Scientist: The target is the BEACH-type PH domain of human protein FAN: NISEKLHMECKAEMVTPLVTNPGHVCITDTNLYFQPLNGYPKPVVQITLQDVRRIYKRRHGLMPLGLEVFCTEDDLCSDIYLKFYEPQDRDDLYFYIA

The starting minibinder is: GLLEDLKFILKTLEILERILNGYGSHESRHYKKYISISKTAIIAFIKYLEKFGGNPDPAVVAKIRNLRFLSKDLIQRILTFIEENN

The predicted pose of the binder on its target:
């Protein structure tokens, strides 16, 4: 497929053990992307949807805003934990991938 | 306070790390890695608070509060994982 169709885009934060990184989540027919805000040194995270092994809805600060994505094999994949500002965005992404 | 909270969180993470050693999944290895990162930072901030607790730098206190929040969130995710895979 030489072109990708955007399905949805929303604001979110990538959550790590020490910090959260605000940015944008984009999902297409083949990939999940997280783009940190301009000025952050972190690269764009790209996850091929075919590589997603498990996805969990999580509570973040007791709110239903978290989405935890685990990819194939430890040595090949980028796992990501996303916190959304709106529960509907989290749920929409979950049901698209699941 | 913050110091007591961090000490409790550290103890909880140590217990969860031991429990996760009984698992062999990708998720358990991921969580153990995150525990290690979190513990290192928590230990450093415990030492900071023990040394400067009478008048800590507000900017450092903000970082500690953020770490406390993120660590509690990590604990909750690990507990849910254990419950779901028990």
């Amino acid at each position: 497929n030489i072109s990708e169709k955007l399905h949805m885009e929303c604001k979110a934060e990538m959550v790590t053990p020490l910090v959260t990184n605000p940015g944008h989540v984009c999902i297409t027919d083949t990939n999940l992307y997280f783009q940190p805000l301009n000025g952050y040194p972190k690269p764009v995270v790209q996850i091929t949807l075919q590589d997603v092994r498990r996805i969990y809805k999580r509570r973040h600060g007791l709110m239903p805003l978290g989405l935890e994505v685990f990819c194939t094999e430890d040595d090949l994949c980028s796992d990501i934990y996303l916190k959304f500002y709106e529960p509907q965005d989290r749920d929409d992404l979950y049901f698209y991938i699941a | 306070g913050l110091l007591e909270d961090l000490k409790f969180i550290l103890k909880t993470l140590e217990i969860l790390e031991r429990i996760l050693n009984g698992y062999g999944s990708h998720e358990s290895r991921h969580y153990k890695k995150y525990i290690s990162i979190s513990k290192t930072a928590i230990i450093a901030f415990i030492k900071y608070l023990e040394k400067f607790g009478g008048n800590p730098d507000p900017a450092v206190v903000a970082k500690i509060r953020n770490l406390r929040f993120l660590s509690k969130d990590l604990i909750q995710r690990i507990l849910t994982f254990i419950e779901e895979n028990n």

All structures and binding effects here are computed, not measured.

True or false: with Y34D, the binder is predicted to bind less well than the starting design.

Colleague: True, far less well. Y34, in the binder's second helix, rests against target P17, whereas the aspartate design has no reliable pose. Trading a ring for a small charged group may cost nonpolar contact in this sequence. The starting design remains the incumbent.

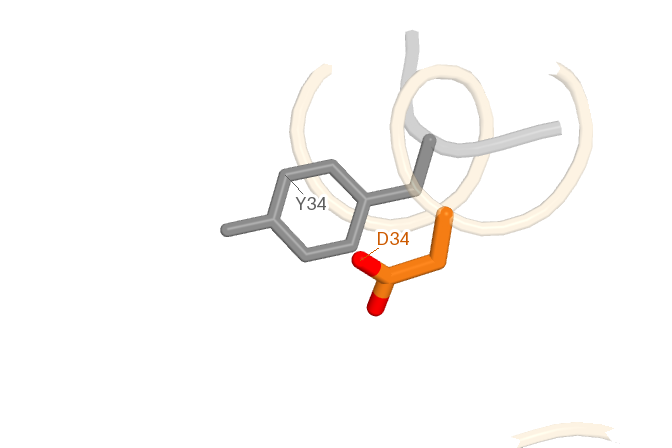
Y34D, with the old binder overlaid on the new pose; close-ups show old side chains gray, new ones orange and target residues blue, though none is near enough here. Here and below, any dashes link polar atoms that lie close in one sampled model; the discussion ignores those that don't recur across predictions.

Scientist: Could you say whether Y34V is favourable for binding?

Colleague: Yes, slightly favourable in the prediction, and it becomes the incumbent. Valine keeps the contact with target P17, although binder L70 loses its own. A small nonpolar side chain seems sufficient against that proline.

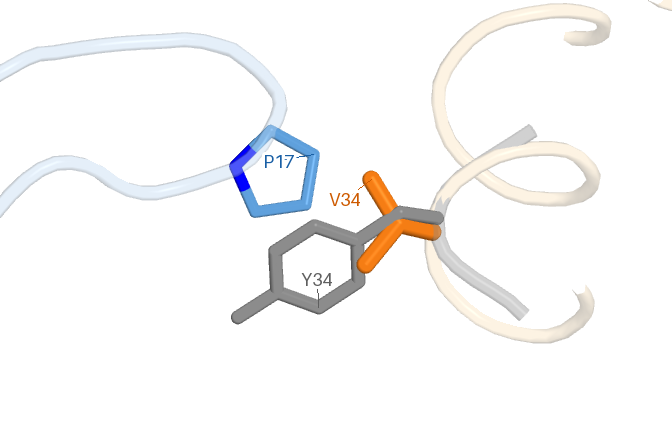
Y34V beside target P17.

Scientist: If we introduce V34D, P56E, P58E and T80A, should we expect improvement?

Colleague: Yes, improvement is expected, and all four carry forward. Binder D34 still meets target P17, the new glutamates make no lasting contact, and position 80 still only grazes target R58. Binder H30, L70 and E84 gain packing against target D79, P17 and Y56 respectively, while binder E27 loses its hydrogen bond to Y56. Since D34 fares badly in the starting sequence, the other replacements apparently compensate, but none can be singled out.

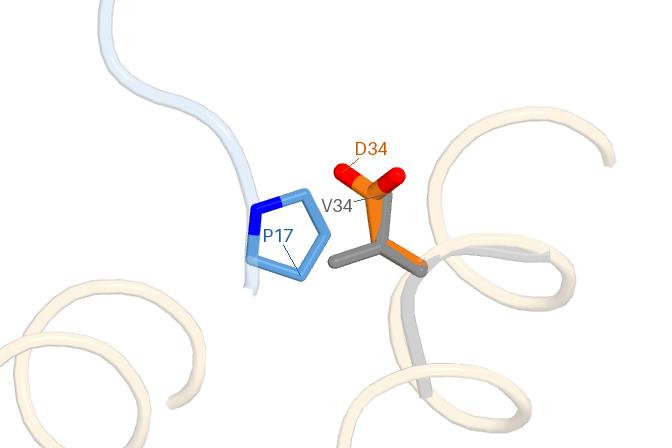
V34D beside target P17.

Scientist: Does L79R reduce predicted affinity?

Colleague: No, it leaves it about as is. Neither side chain at this third-helix position steadily touches the target, and the incumbent stays.

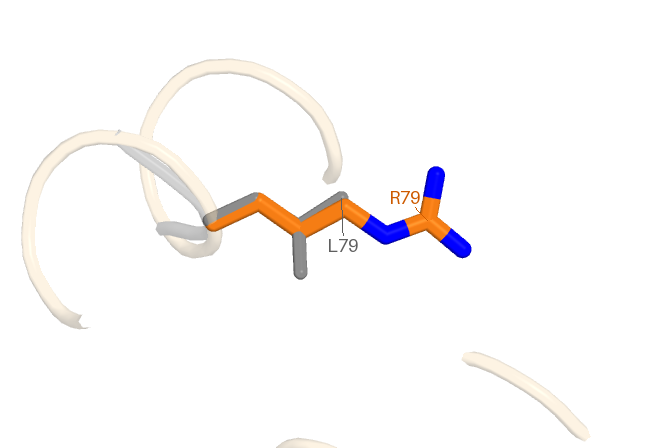
L79R, with no target residue close enough to draw.

Scientist: Is binding diminished in the L70Y design?

Colleague: No, modelled binding is about the same, so L70 stays. Leucine lies against target P17, L18 and V19; tyrosine shifts to V15, T16 and P17. Binder D73 loses its hydrogen bond to target H60, perhaps offset by gains such as a salt bridge from binder E27 to target R54.

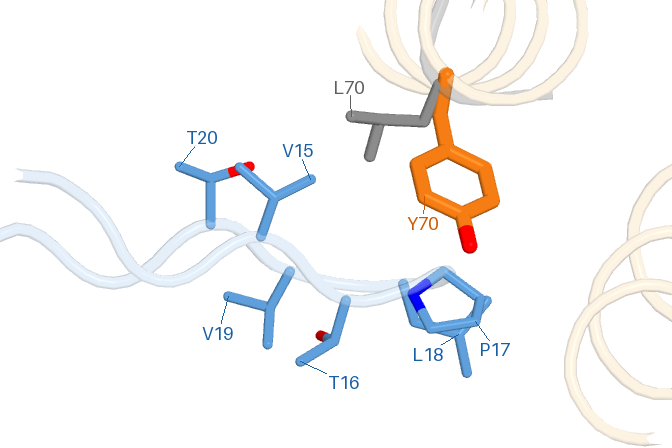
L70Y with target V15 through T20.

Scientist: True or false: with V61K, the binder no longer binds as well as the incumbent.

Colleague: False; it is predicted to bind slightly better and becomes the incumbent. Neither residue has a lasting target contact. Binder E27 regains its hydrogen bond to target Y56, but the contacts don't explain how lysine helps.

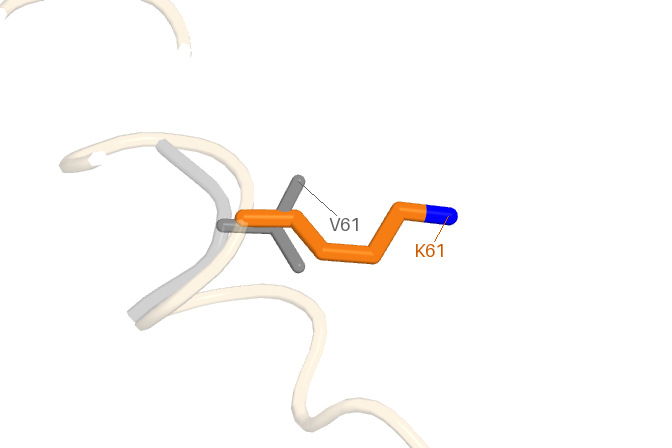
V61K, with no target residue within drawing range.

Scientist: Are Y31R, S38I, L67W and D73F favourable together?

Colleague: No, the prediction is strongly unfavourable, with no dependable pose. In the incumbent, binder Y31 hydrogen-bonds to target R58 and E68, and binder D73 to target H60 and Y81. Binder S38 and L67 only brush the target's P17 loop. Lost hydrogen bonds or added bulk could be responsible.

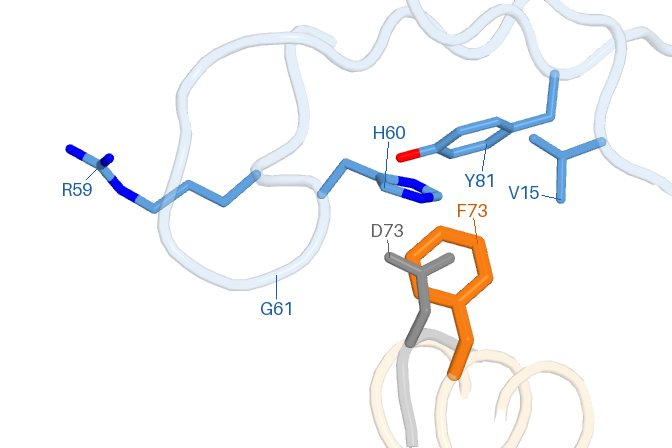
D73F with target V15, R59, H60, G61 and Y81.

Scientist: If we introduce D73N alone, should the binder improve?

Colleague: No, expect no meaningful change, and D73 stays. Asparagine keeps the hydrogen bond and packing with target Y81, and bonds to the target's R59 backbone instead of H60. Binder E27 loses its polar links to target R53 and Y56. Hydrogen bonding may matter more than charge at position 73.

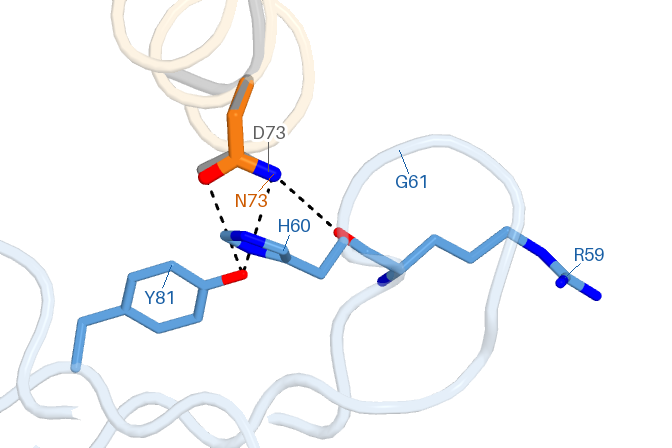
D73N with target R59, H60, G61 and Y81.

Scientist: Does combining E27L, Y31N, D34H and I37K reduce affinity?

Colleague: Yes, predicted affinity drops sharply, and the binder's placement becomes uncertain. The replacements remove the charge that pairs with target R53, the ring lying on target E68 and F70, and the isoleucine against target P17 and L18. This design can't apportion the blame.

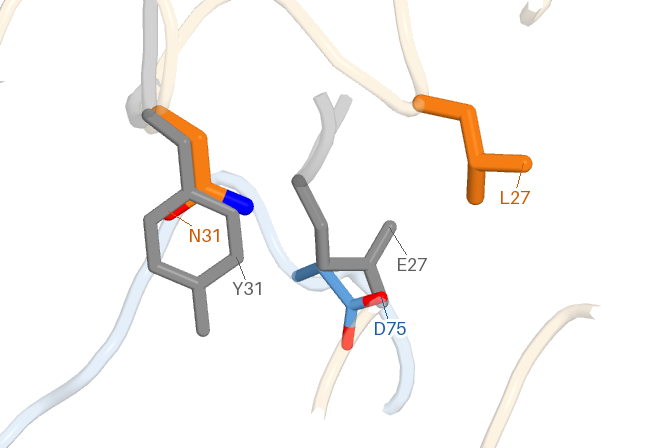
E27L and Y31N near target D75, with the old binder overlaid on the new pose.

Scientist: Is binding diminished with L70T?

Colleague: No, it is predicted to be about level, and the incumbent stands. Threonine trades leucine's packing for a hydrogen bond to the target's P17 backbone, while binder H26 gains contacts, including a hydrogen bond to the target's E73 backbone. These exchanges may balance.

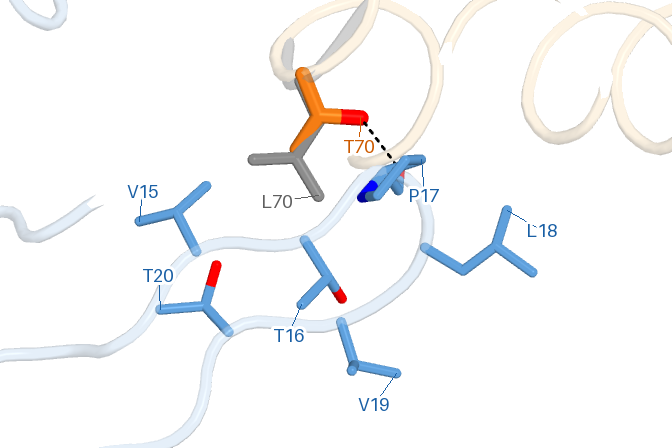
L70T with target V15 through T20.

Scientist: True or false: with Y31E, D34L, L70M and E84S, binding falls below the incumbent's.

Colleague: True, far below in the prediction, with no trustworthy pose. Y31E puts a negative charge where tyrosine meets target E68, and E84S removes the salt-bridge partner of target R58. Either could hurt, though neither is isolated.

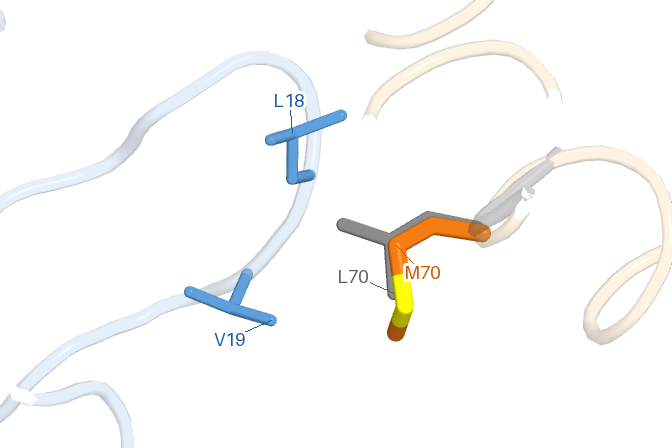
L70M near target L18 and V19, with the old binder overlaid on the new pose.

Scientist: If we introduce E27V, should we expect improvement?

Colleague: No, expect a decline. Valine still touches target F70 but cannot make glutamate's salt bridge to R53 or hydrogen bond to Y56. Binder E84 also loses its bridge to target R58. Nonpolar contact alone seems insufficient beside this basic strand.

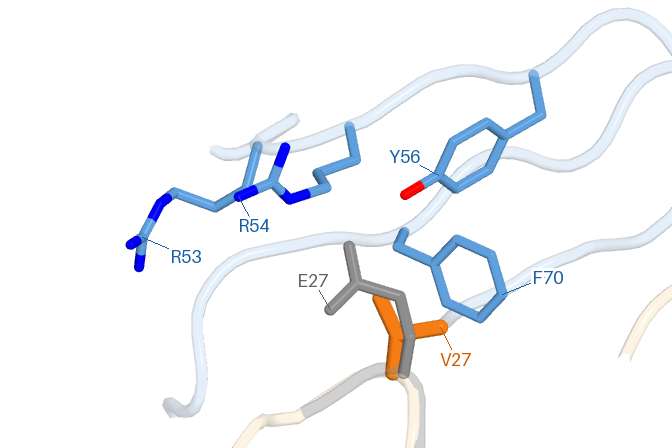
E27V with target R53, R54, Y56 and F70.

Scientist: Does R77Q reduce affinity?

Colleague: Yes, computed affinity falls greatly, and no convincing pose emerges. Binder R77 lies against target R58, E68 and Y81 and forms a salt bridge with E68. Glutamine is shorter and neutral, so both reach and charge may matter.

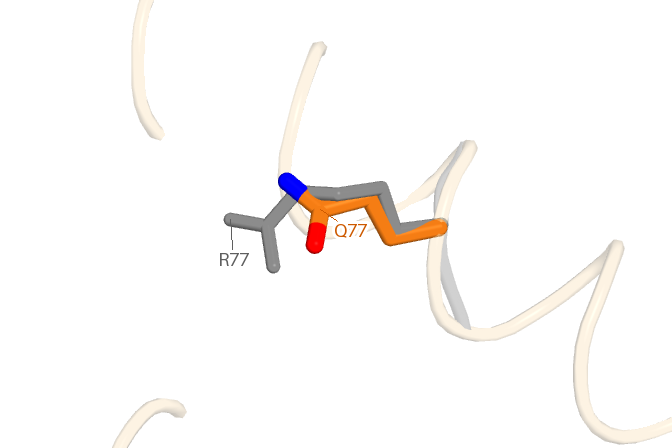
R77Q, with the old binder overlaid on the new pose and no target residue in drawing range.

Scientist: Is binding diminished in the design with H26Y, R29K, D34E and F69D?

Colleague: Yes, predicted binding is diminished. Binder Y26 keeps histidine's contacts with target F70, E73 and D79. However, K29 loses the salt bridge to target E73, D69 loses the packing against target H60 and G61, and the longer E34 brings its negative charge near target E68. Repulsion and lost contacts may both contribute.

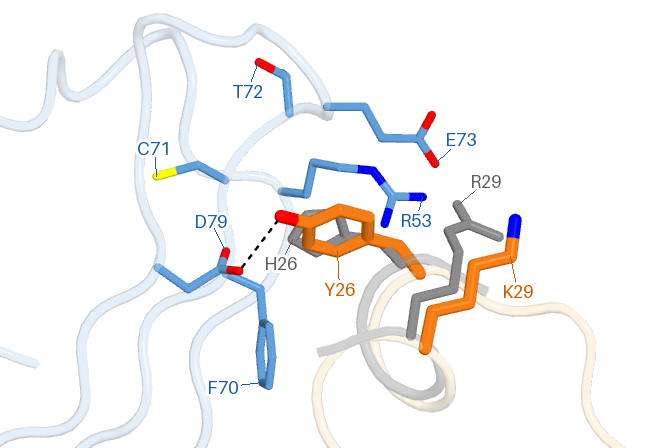
H26Y and R29K with target R53, F70 through E73, and D79.

Scientist: True or false: with H26Y, Y31E, F69L and E84Y, the binder falls short of the incumbent.

Colleague: True, it is predicted to bind far less well and cannot be placed reliably. Again the tyrosine facing target E68 becomes an acid and target R58 loses its glutamate partner, which is suggestive without proving either cause.

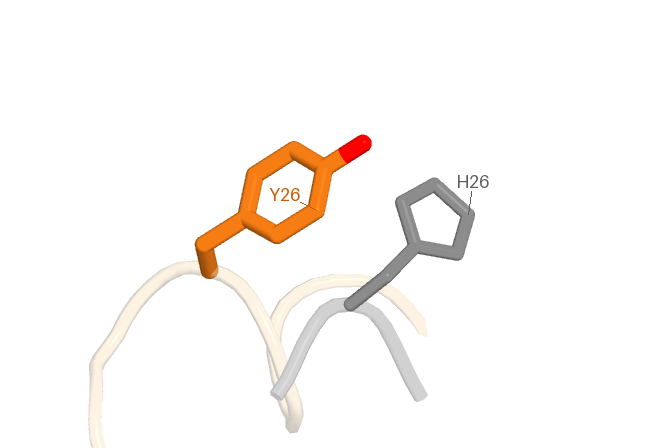
H26Y, with the old binder overlaid on the new pose and no target residue in drawing range.

Scientist: Could you say whether L70W is favourable?

Colleague: No, it is computed to be very unfavourable. Tryptophan leaves target P17, L18 and V19 for V15, T20 and H60. Binder D73 and E27 lose hydrogen bonds to target H60 and Y56 respectively, and binder R77 loses packing against target E68. Since threonine and tyrosine are tolerated, the double ring may be too bulky.

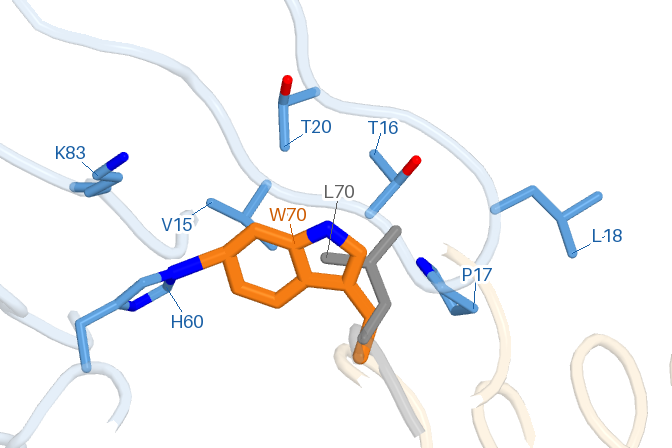
L70W with target V15 through L18, T20, H60 and K83.

Scientist: If we introduce Y31N alone, should the binder improve?

Colleague: No, expect a large decline, with no well-defined pose. Asparagine can form hydrogen bonds, but probably cannot reach target R58 and E68 while covering F70 as tyrosine does. This replacement could by itself account for the decline of the earlier design containing it.

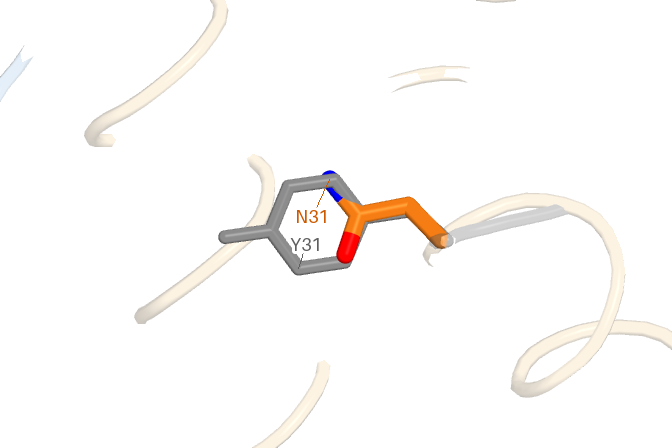
Y31N, with the old binder overlaid on the new pose and no target residue in drawing range.

Scientist: Does A80S reduce affinity?

Colleague: No, predicted affinity is about unchanged, and A80 stays. Both small residues merely skim target R58. Binder E27's hydrogen bond to target Y56 and binder R77's packing against target E68 disappear, so those losses alone probably don't explain L70W.

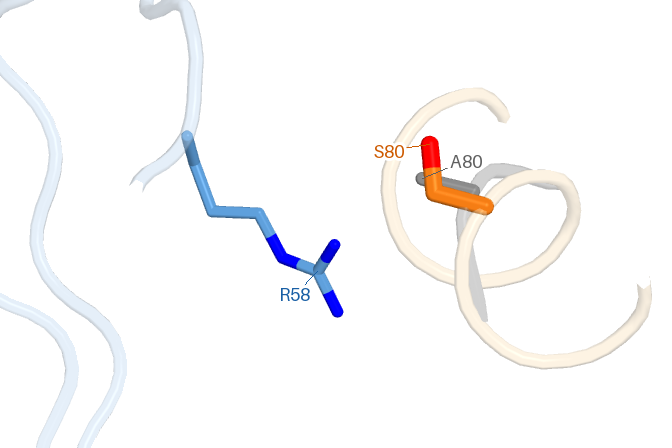
A80S beside target R58.

Scientist: Is binding diminished with F69T?

Colleague: No, modelled binding is much the same, and the incumbent stays. Threonine gives up the ring's contacts with target H60 and G61, while binder D73 gains packing against H60. The ring appears dispensable.

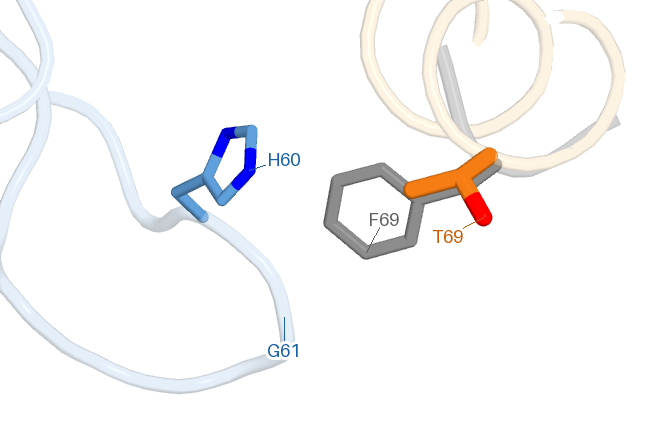
F69T with target H60 and G61.

Scientist: Which design is best overall?

Colleague: The incumbent, carrying Y34D, P56E, P58E, V61K and T80A. It has a confidently modelled interface and is predicted to bind far better than the start. Its sequence is: GLLEDLKFILKTLEILERILNGYGSHESRHYKKDISISKTAIIAFIKYLEKFGGNEDEAVKAKIRNLRFLSKDLIQRILAFIEENN

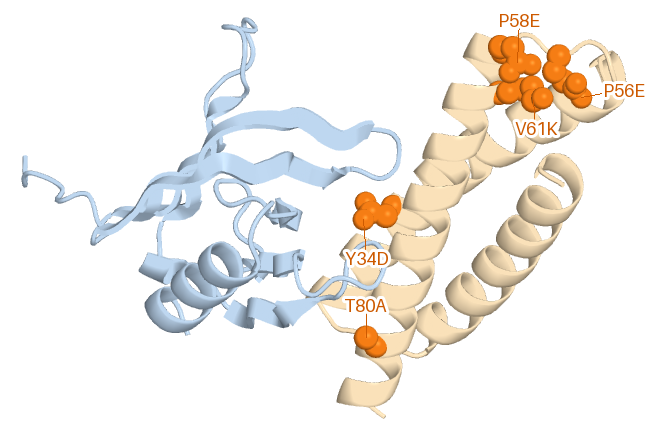
The final complex, with the target pale blue, the binder pale orange and side chains that differ from the start as orange spheres.

Scientist: What does this target want from a binder?

Colleague: The predictions favour two helices presenting Y31 and R77 to the target's strands: a hydrogen-bonding ring for R58, E68 and F70, and a long positive side chain for E68 and Y81. They also favour an acid at binder 27, facing target R53, and a small hydrogen-bonding residue at binder 73, facing target Y81. Binder H26 and H30 bond to target D79, binder R29 and E84 pair with target E73 and R58, and binder I37 covers target P17 and L18, though their individual importance is untested.

On the binder, position 70 accepts leucine, threonine or tyrosine, and 69, 79 and 80 tolerate the replacements tried. Avoid tryptophan at 70, valine at 27, and shortening Y31 or R77. Judge position 34 in context, because the predictions accept aspartate there only alongside replacements that scarcely touch the target.